# Recognition of a putative pre-16S rRNA nuclease by an antibody Fv

The site on this bacterial protein, a putative pre-16S rRNA nuclease, posed a problem of mixed chemistry. Nonpolar loop residues lay alongside a strand with accessible backbone groups and helices bearing both acidic and basic side chains. A binder had to cover the greasy surfaces while finding partners for the polar groups it shielded from water.

Target sequence: MRILGLDLGSKTIGVAVSDPLGFTAQGLTTVRRTNKEKDIAEIKKFCDEYDAKVIVIGLPKNMNGTIGPSGEIAMAFGKVIEEELNVEVKFWDERLTTVAAHKAMLEADLSRNKRKKIVDKVASTYILQGYLDMISRK

Starting Fv: VH: EVQLVESGGGLVQPGGSLRLSCAASGFTLLLYTIHWVRQAPGKGLEWVASINTLFRKIYYADSVKGRFTISADTSKNTAYLQMNSLRAEDTAVYYCARYDILDAPYGADYWGQGTLVTVSS VL: DIQMTQSPSSLSASVGDRVTITCRASQSFSHEFAWYQQKPGKAPKLLIYSATSLQSGVPSRFSGSRSGTDFTLTISSLQPEDFATYYCQQDLGVLWTFGQGTKVEIK

In silico complex, binder last:
């Protein structure tokens, strides 16, 4: 029923959740990364709180559509989550999501430091919304 | 300094039209869903419509589908409710309220003062 | 569609009384549930969000609780400024459903 969206950064994880009806994505928080075990424990906390069985993770790709090192790291992290938390992990192409998030930030006239914190939340929300829109189509 | 100010209410005959405005200040409309909620005289609250400009998502109550159109202009930081084919049962005070897209927990923490729409035959 | 049954529709109470108001949702969707206070001629004011969380600036005599599909607003010791109409709301993100309201009057 509830689905989580994650934007995996080097220092932070943006977290979003689907609304109770599964129509729109809503931002939750930005998790500060420390180590693998603690990062997974934070994600588990949200899975338990929302009874989420599906996690959508942004998949960074090179501009030519190939998977680079960041994408391989994201897929490896997704495998650990799937195994440790017994949830289904889905990947979503990040390339256009990040551009849209930056456009939203610029239109909102936020500071650079504010933009970075908001960008993580916006990115995870856009990732999850893309997945929700896809599954709502036949 | 968060404020929402509704305007555009008035007296209109059945079948007529009005356009309500919800002017936002102290926050950017882009990061919020705006909800319209109405209250008929002596009655309870009734949800009407919502717009999320970040994802271009719009939803309507069944009672107003096809007659009302919600929109937003982020450059003016203002949401609108175009009401067409008005009926007597649309008579109400119309409130706009905000809902944070990016920050849990969820709730409508700010509401406008309301604008009265009277549909009288 | 989710239906909200709010009870009672009205009650009379004295200053200092403990007041409880209940909303029953037709389905158990989530804990995204809110309580609002409304005084005559004024807009609704958020009291409780996420079923149990107290909004900033709201006195601690207000509390919310959930048991399954039953949601309760409690005012532990009613004050003169608490005489108002109270609404519950199921927050489904993109759409909302309100209870019919409970008018709290001076005995």
């Amino acid at each position: 029923m509830r689905i989580l969206g994650l934007d995996l950064g080097s220092k932070t994880i943006g977290v979003a959740v689907s609304d109770p009806l599964g129509f729109t994505a809503q931002g939750l928080t930005t998790v500060r990364r420390t180590n693998k075990e603690k990062d997974i424990a934070e994600i588990k906390k949200f899975c338990d709180e929302y009874d989420a069985k599906v996690i959508v993770i942004g998949l960074p790709k090179n501009m030519n559509g190939t998977i680079g090192p960041s994408g391989e790291i994201a897929m490896a992290f997704g495998k650990v989550i799937e195994e440790e938390l017994n949830v289904e992990v889905k990947f979503w192409d990040e390339r256009l999501t990040t551009v849209a998030a930056h456009k939203a930030m610029l239109e909102a006239d936020l500071s650079r430091n504010k933009r970075k914190k908001i960008v993580d939340k916006v990115a995870s929300t856009y990732i999850l919304q893309g997945y929700l829109d896809m599954i709502s189509r036949k | 300094e968060v404020q929402l100010v509704e305007s555009g209410g008035g007296l209109v005959q059945p079948g007529g039209s009005l356009r309500l405005s919800c002017a936002a200040s102290g926050f950017t409309l882009l990061l919020y869903t705006i909800h319209w909620v109405r209250q008929a005289p002596g009655k309870g609250l009734e949800w009407v419509a919502s717009i999320n400009t970040l994802f271009r998502k719009i939803y309507y109550a069944d009672s107003v589908k096809g007659r009302f159109t919600i929109s937003a202009d982020t450059s003016k930081n203002t949401a609108y409710l175009q009401m067409n084919s008005l009926r007597a049962e649309d008579t109400a005070v119309y409130y706009c309220a905000r809902y944070d897209i990016l920050d849990a927990p969820y709730g409508a923490d700010y509401w406008g003062q309301g604008t009265l729409v009277t549909v009288s035959s | 569609d989710i239906q909200m049954t709010q009870s009672p529709s009205s009650l009379s109470a004295s200053v200092g009384d403990r007041v409880t108001i209940t909303c029953r949702a037709s389905q158990s969707f989530s804990h995204e549930f809110a309580w609002y206070q409304q005084k005559p001629g004024k807009a609704p004011k958020l009291l409780i969000y996420s079923a149990t969380s107290l909004q900033s600036g709201v006195p601690s005599r207000f509390s919310g609780s959930r048991s399954g599909t039953d949601f309760t607003l409690t005012i532990s010791s009613l004050q003169p400024e608490d005489f108002a109409t109270y609404y519950c709301q199921q927050d489904l993100g993109v759409l909302w459903t309100f209870g019919q309201g409970t008018k709290v009057e001076i005995k």

Residues are numbered sequentially along each chain, not by an antibody convention. No binder was made or assayed, and all structures and binding effects were computed.

In the starting model, heavy-chain CDR-H1 and CDR-H2 lay against helical surfaces of the target, CDR-H3 reached the strand at target Gly27, and the light chain covered the loop around target Pro20. Each variant carried two replacements and was compared with the template, the best design up to that point.

(1) Heavy-chain Lys57Asp with light-chain Glu32Tyr was predicted to weaken binding greatly. In the template, Lys57 in CDR-H2 had formed a salt bridge with target Asp133, and Glu32 in CDR-L1 another with target Arg2. The variant could not be placed reliably on the target, so its contacts were unknown. Reversing one charge and removing the other presumably sacrificed both ion pairs.

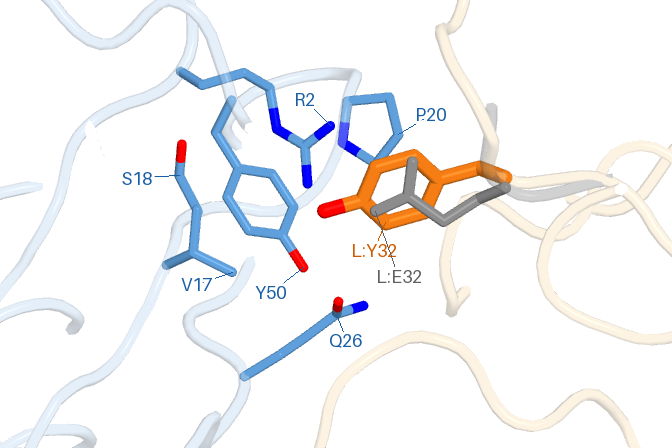
Light-chain Glu32Tyr laid onto the template's pose near target Arg2, Pro20 and Tyr50, with the old side chain gray, the new one orange and target residues blue. Here and below, any dashes link polar atoms that lie close in one sampled model; some don't hold up in repeat predictions, and the text doesn't count them.

(2) The variant with heavy-chain Lys57Arg and Leu102Asn was compared with the template, and its predicted binding was judged far worse. Arg57 kept the salt bridge to target Asp133 and added a hydrogen bond to the backbone of target Phe23. In CDR-H3, Leu102 had rested on target Lys121 and Val122, with a backbone hydrogen bond to Lys121. Asn102 retained Val122 and hydrogen-bonded to target Thr125 but lost Lys121, as did heavy-chain Asp103, its salt-bridge partner. The new polar bonds probably could not repay these losses.

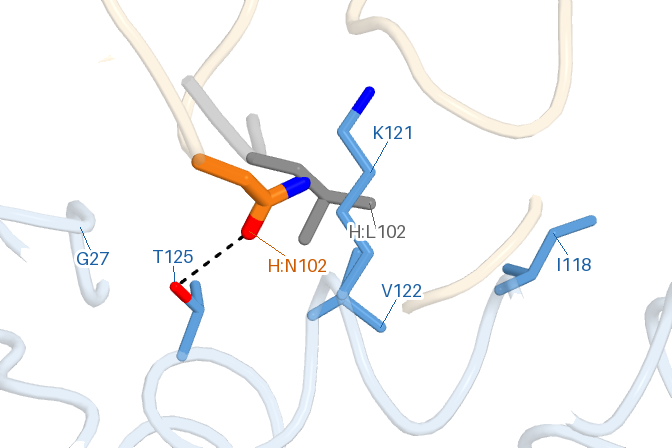
Heavy-chain Leu102Asn near target Lys121, Val122 and Thr125.

(3) With heavy-chain Leu102Arg and light-chain Glu32Asp, the Fv was expected to bind far less tightly than the template. The shorter Asp32 still paired with target Arg2. Arg102 packed on target Val122 but brought a positive charge close to target Lys121, and the salt bridge from heavy-chain Asp103 again disappeared. Replacing a nonpolar contact with a like charge seemed the likelier cause.

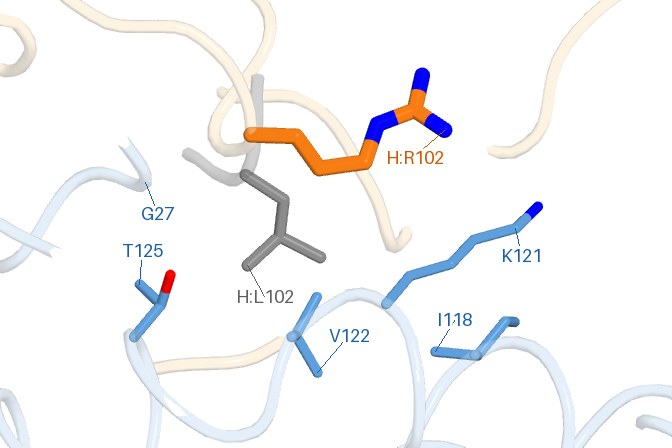
Heavy-chain Leu102Arg near target Ile118, Lys121 and Val122.

(4) Under heavy-chain Phe55His and light-chain Gln55Glu, predicted affinity went up. Phe55 in CDR-H2 had packed against target Thr125, Tyr126 and Gln129. Histidine preserved that packing and added a hydrogen bond to Thr125, as a polar ring can on a partly polar helix face. Heavy-chain Leu102 also gained contact with target Ile118. Light-chain position 55 made no persistent contact before or after, so histidine was the more plausible contributor, though it was not tested alone. This variant became the template.

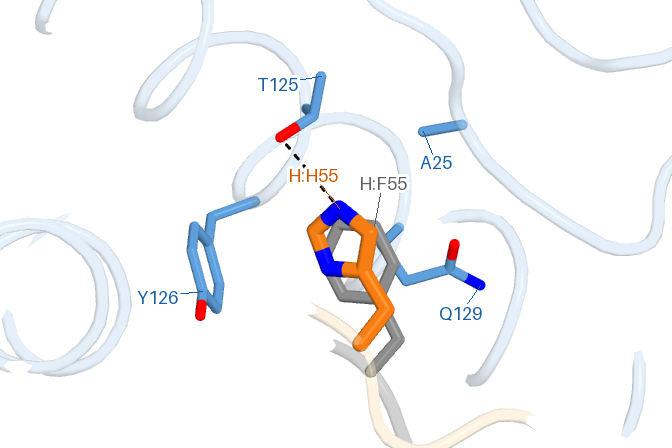
Heavy-chain Phe55His near target Thr125, Tyr126 and Gln129.

(5) Heavy-chain Leu102Arg with light-chain Val94Leu weakened binding in the prediction. Where Leu102 had packed on target Ile118, Lys121 and Val122, arginine only grazed the surface and lacked the backbone hydrogen bond. In CDR-L3, Leu94 kept valine's contact with target Thr24 but lost target Phe23. Every variant that gave up Leu102 had now fared worse, suggesting that this patch preferred a nonpolar side chain.

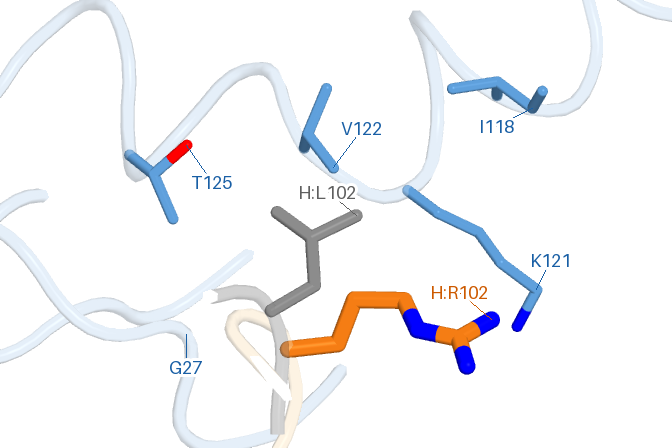
Heavy-chain Leu102Arg near target Gly27, Ile118, Lys121 and Val122.

(6) Set against the template, the variant with heavy-chain Ile101Leu and light-chain Ser30Tyr was judged worse in computed binding. Leu101 in CDR-H3 retained the backbone-to-backbone hydrogen bond with target Gly27. Tyr30 in CDR-L1 packed on target Glu49, which serine had scarcely reached. The contacts did not explain the decline.

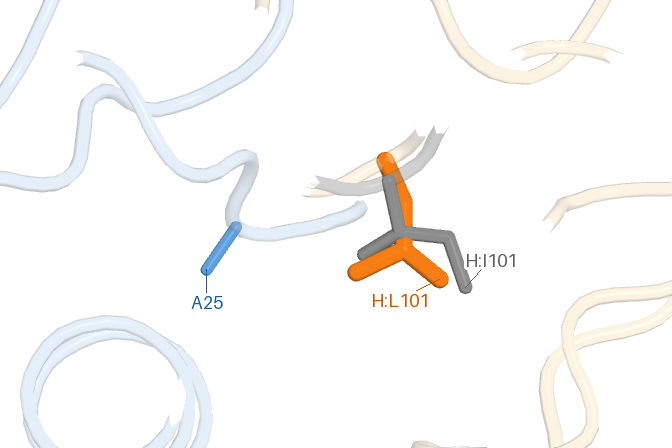
Heavy-chain Ile101Leu near target Ala25.

(7) The variant with heavy-chain Leu54Met and light-chain Val94Ile was predicted to bind about as tightly as the template. Met54 in CDR-H2 reproduced leucine's packing and backbone hydrogen bond with target Tyr126, while Ile94, like valine, covered target Phe23 and Thr24. Both sites apparently tolerated a similar nonpolar side chain. Neither replacement was carried forward.

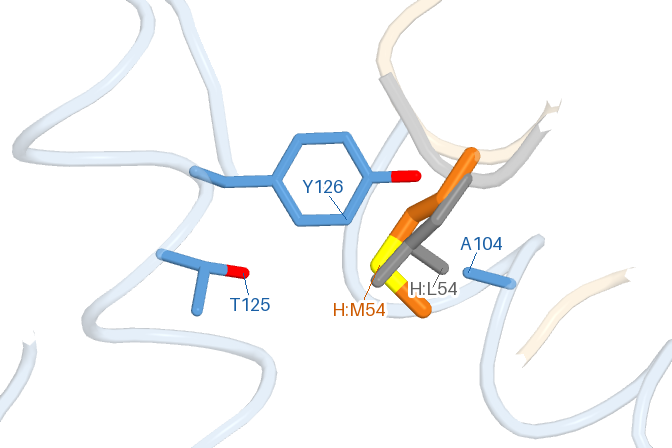
Heavy-chain Leu54Met near target Ala104, Thr125 and Tyr126.

(8) Under heavy-chain Tyr59Phe and light-chain Phe29Tyr, modelled affinity held roughly steady. Phe59 in CDR-H2 stayed on target Phe23 and added Thr24, and Tyr29 in CDR-L1 stayed on target Pro20 and Leu21. Elsewhere, heavy-chain Tyr99 gained a hydrogen bond to target Gln26, while light-chain Val94 lost target Phe23. At both replaced positions the ring seemed to matter more than the hydroxyl. The template was retained.

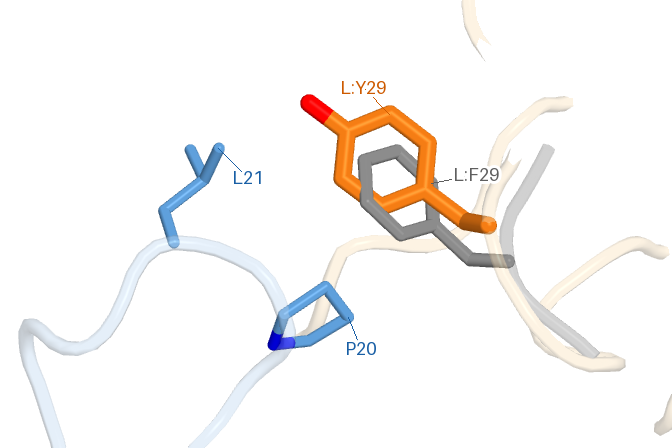
Light-chain Phe29Tyr near target Pro20 and Leu21.

(9) Light-chain Leu92Trp with Leu95Asp was predicted to weaken binding severely. Both CDR-L3 leucines had packed on target Leu21, and Leu92 also on target Pro20. Trp92 kept only Pro20, and Asp95 made no lasting contact. Light-chain Phe29 and Glu32 lost Pro20 as well, although new hydrogen bonds formed elsewhere. A bulky ring and a carboxylate together probably spoiled the fit around this nonpolar loop.

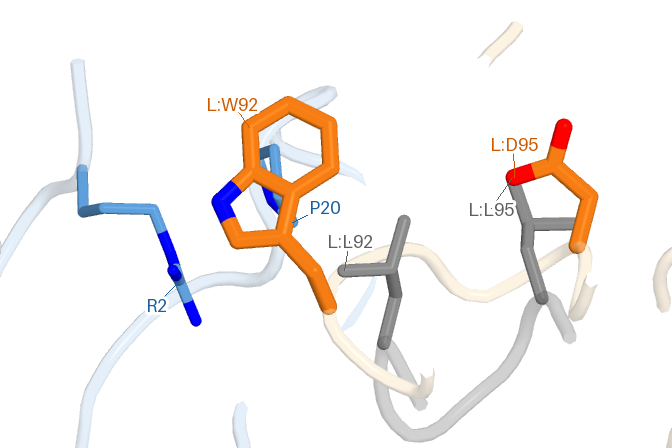
Light-chain Leu92Trp and Leu95Asp near target Arg2 and Pro20, with the earlier binder laid onto the new pose.

(10) The variant with heavy-chain Tyr106Arg and light-chain Ser30Lys was compared with the template, and its predicted binding was judged better. Lys30 formed a salt bridge with target Glu49, which serine had only brushed, and neighboring light-chain His31 gained a hydrogen bond to the same residue. Neither the template's Tyr106 nor the new arginine held a stable contact from CDR-H3. Charge complementarity at Glu49 was the most evident explanation, although a contribution from Arg106 could not be excluded. Both replacements entered the template.

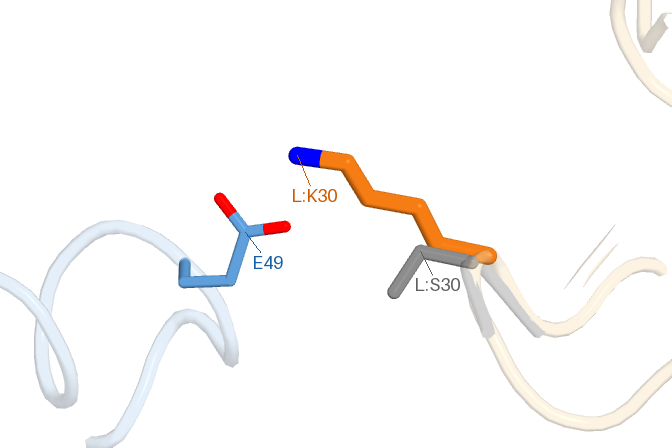
Light-chain Ser30Lys near target Glu49.

(11) With heavy-chain Thr28Val and light-chain Lys30Asn, the Fv was expected to bind less tightly than the template. In CDR-H1, Val28 packed on target Leu110 in place of threonine's contact with Ala108, and heavy-chain Leu30 lost target Glu107. The shorter, neutral Asn30 hardly reached target Glu49, and both the salt bridge and the hydrogen bond from light-chain His31 vanished. This was consistent with a benefit from positive charge there, though the CDR-H1 shift may also have counted.

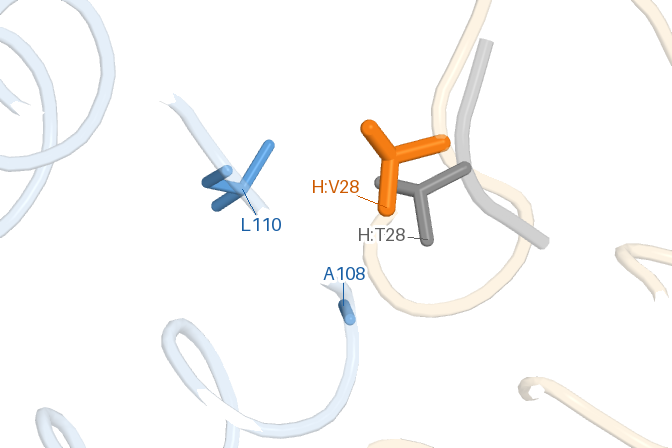
Heavy-chain Thr28Val near target Ala108 and Leu110.

(12) Under heavy-chain Thr28Tyr and Leu54Thr, predicted affinity went down sharply. Tyr28 kept target Ala108 and added Asp109, and Thr54 preserved both packing and the backbone hydrogen bond with target Tyr126. Heavy-chain Leu102 lost target Ile118, but the contacts hardly accounted for so large a drop. Threonine may have covered Tyr126 less well than leucine or methionine, or position 28 may have accommodated a ring poorly.

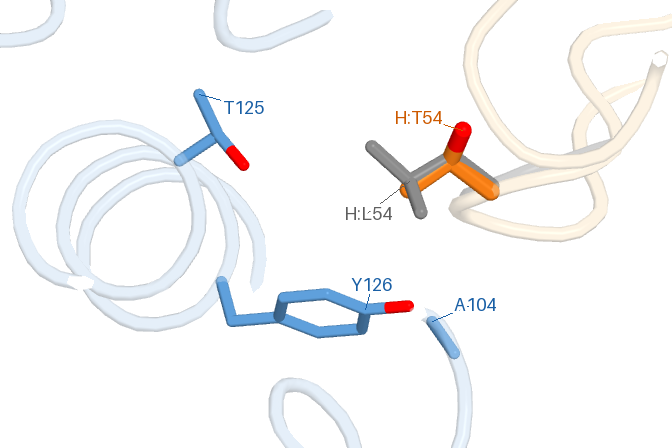
Heavy-chain Leu54Thr near target Ala104, Thr125 and Tyr126.

(13) Heavy-chain Tyr99Arg with Pro105Arg improved binding in the prediction. Position 99 in CDR-H3 made only glancing contact with target Gln26 in either form. Pro105 had just skimmed target Tyr50, whereas Arg105 packed on target Leu28, formed a salt bridge with Glu49 and hydrogen-bonded to Tyr50. Light-chain His31 gave up its hydrogen bond to Glu49. Arginine, with an aliphatic stem and a charged tip, appeared well matched to this mixed surface, though the two replacements were never separated. The variant became the template.

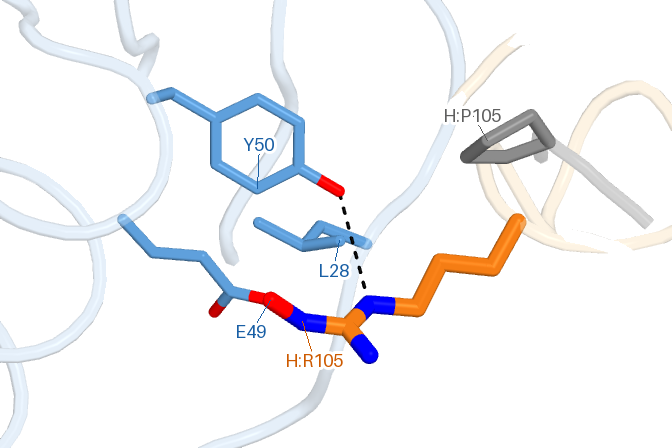
Heavy-chain Pro105Arg near target Leu28, Glu49 and Tyr50.

(14) The variant with heavy-chain His55Phe and Ala104Pro was judged worse than the template in modelled binding. The restored phenylalanine kept the packing on target Thr125, Tyr126 and Gln129 but lost the hydrogen bond to Thr125. In CDR-H3, Pro104 stayed on target Gln26 and added Leu28, but lost alanine's backbone hydrogen bond with Gly27, as expected of a residue with no amide hydrogen. Either loss could have contributed, and the template was kept.

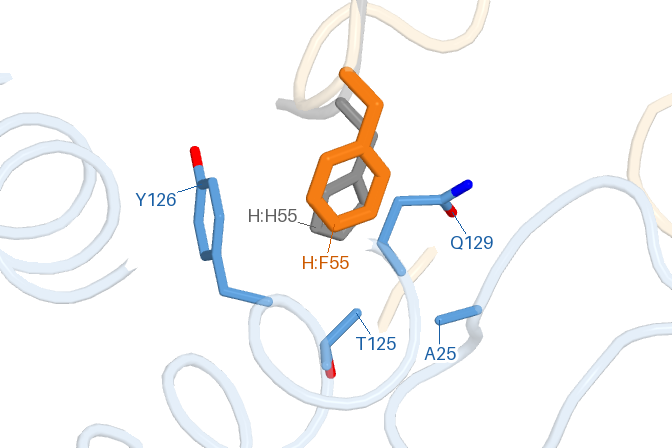
Heavy-chain His55Phe near target Thr125, Tyr126 and Gln129.

The best design overall was variant 13, predicted to bind far better than the starting Fv and modelled with a confident interface. It carried heavy-chain Phe55His, Tyr99Arg, Pro105Arg and Tyr106Arg, together with light-chain Ser30Lys and Gln55Glu.

Final Fv: VH: EVQLVESGGGLVQPGGSLRLSCAASGFTLLLYTIHWVRQAPGKGLEWVASINTLHRKIYYADSVKGRFTISADTSKNTAYLQMNSLRAEDTAVYYCARRDILDARRGADYWGQGTLVTVSS VL: DIQMTQSPSSLSASVGDRVTITCRASQSFKHEFAWYQQKPGKAPKLLIYSATSLESGVPSRFSGSRSGTDFTLTISSLQPEDFATYYCQQDLGVLWTFGQGTKVEIK

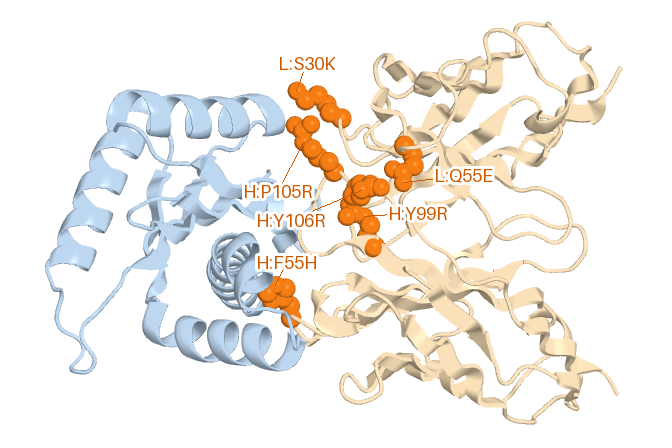
The final complex, with the target pale blue, the binder pale orange and side chains that differ from the start as orange spheres.

Since replacements always came in pairs, the preferences at single positions remained inferences. The predictions favored nonpolar cover from heavy-chain Leu102 on target Ile118, Lys121 and Val122, and from leucine or methionine at heavy-chain 54 on target Tyr126. Around the target loop from Pro20 to Thr24, they favored light-chain Leu92 and Leu95, valine or isoleucine at light-chain 94, and aromatic rings at light-chain 29 and heavy-chain 59.

Among polar contacts, they favored heavy-chain His55 at target Thr125 and backbone hydrogen bonds from heavy-chain 101, 103 and 104 to target Gly27. They also favored complementary charges: heavy-chain Lys57 at target Asp133, light-chain Glu32 at target Arg2, and a long cation at target Glu49. Light-chain Lys30 first supplied that cation, but in the final model the salt bridge came from heavy-chain Arg105.

The predictions disfavored variants that broke these ion pairs, put a polar or positive side chain at heavy-chain 102, brought bulk and charge into the CDR-L3 leucine positions, or placed proline at heavy-chain 104, where the backbone bonded to the target strand.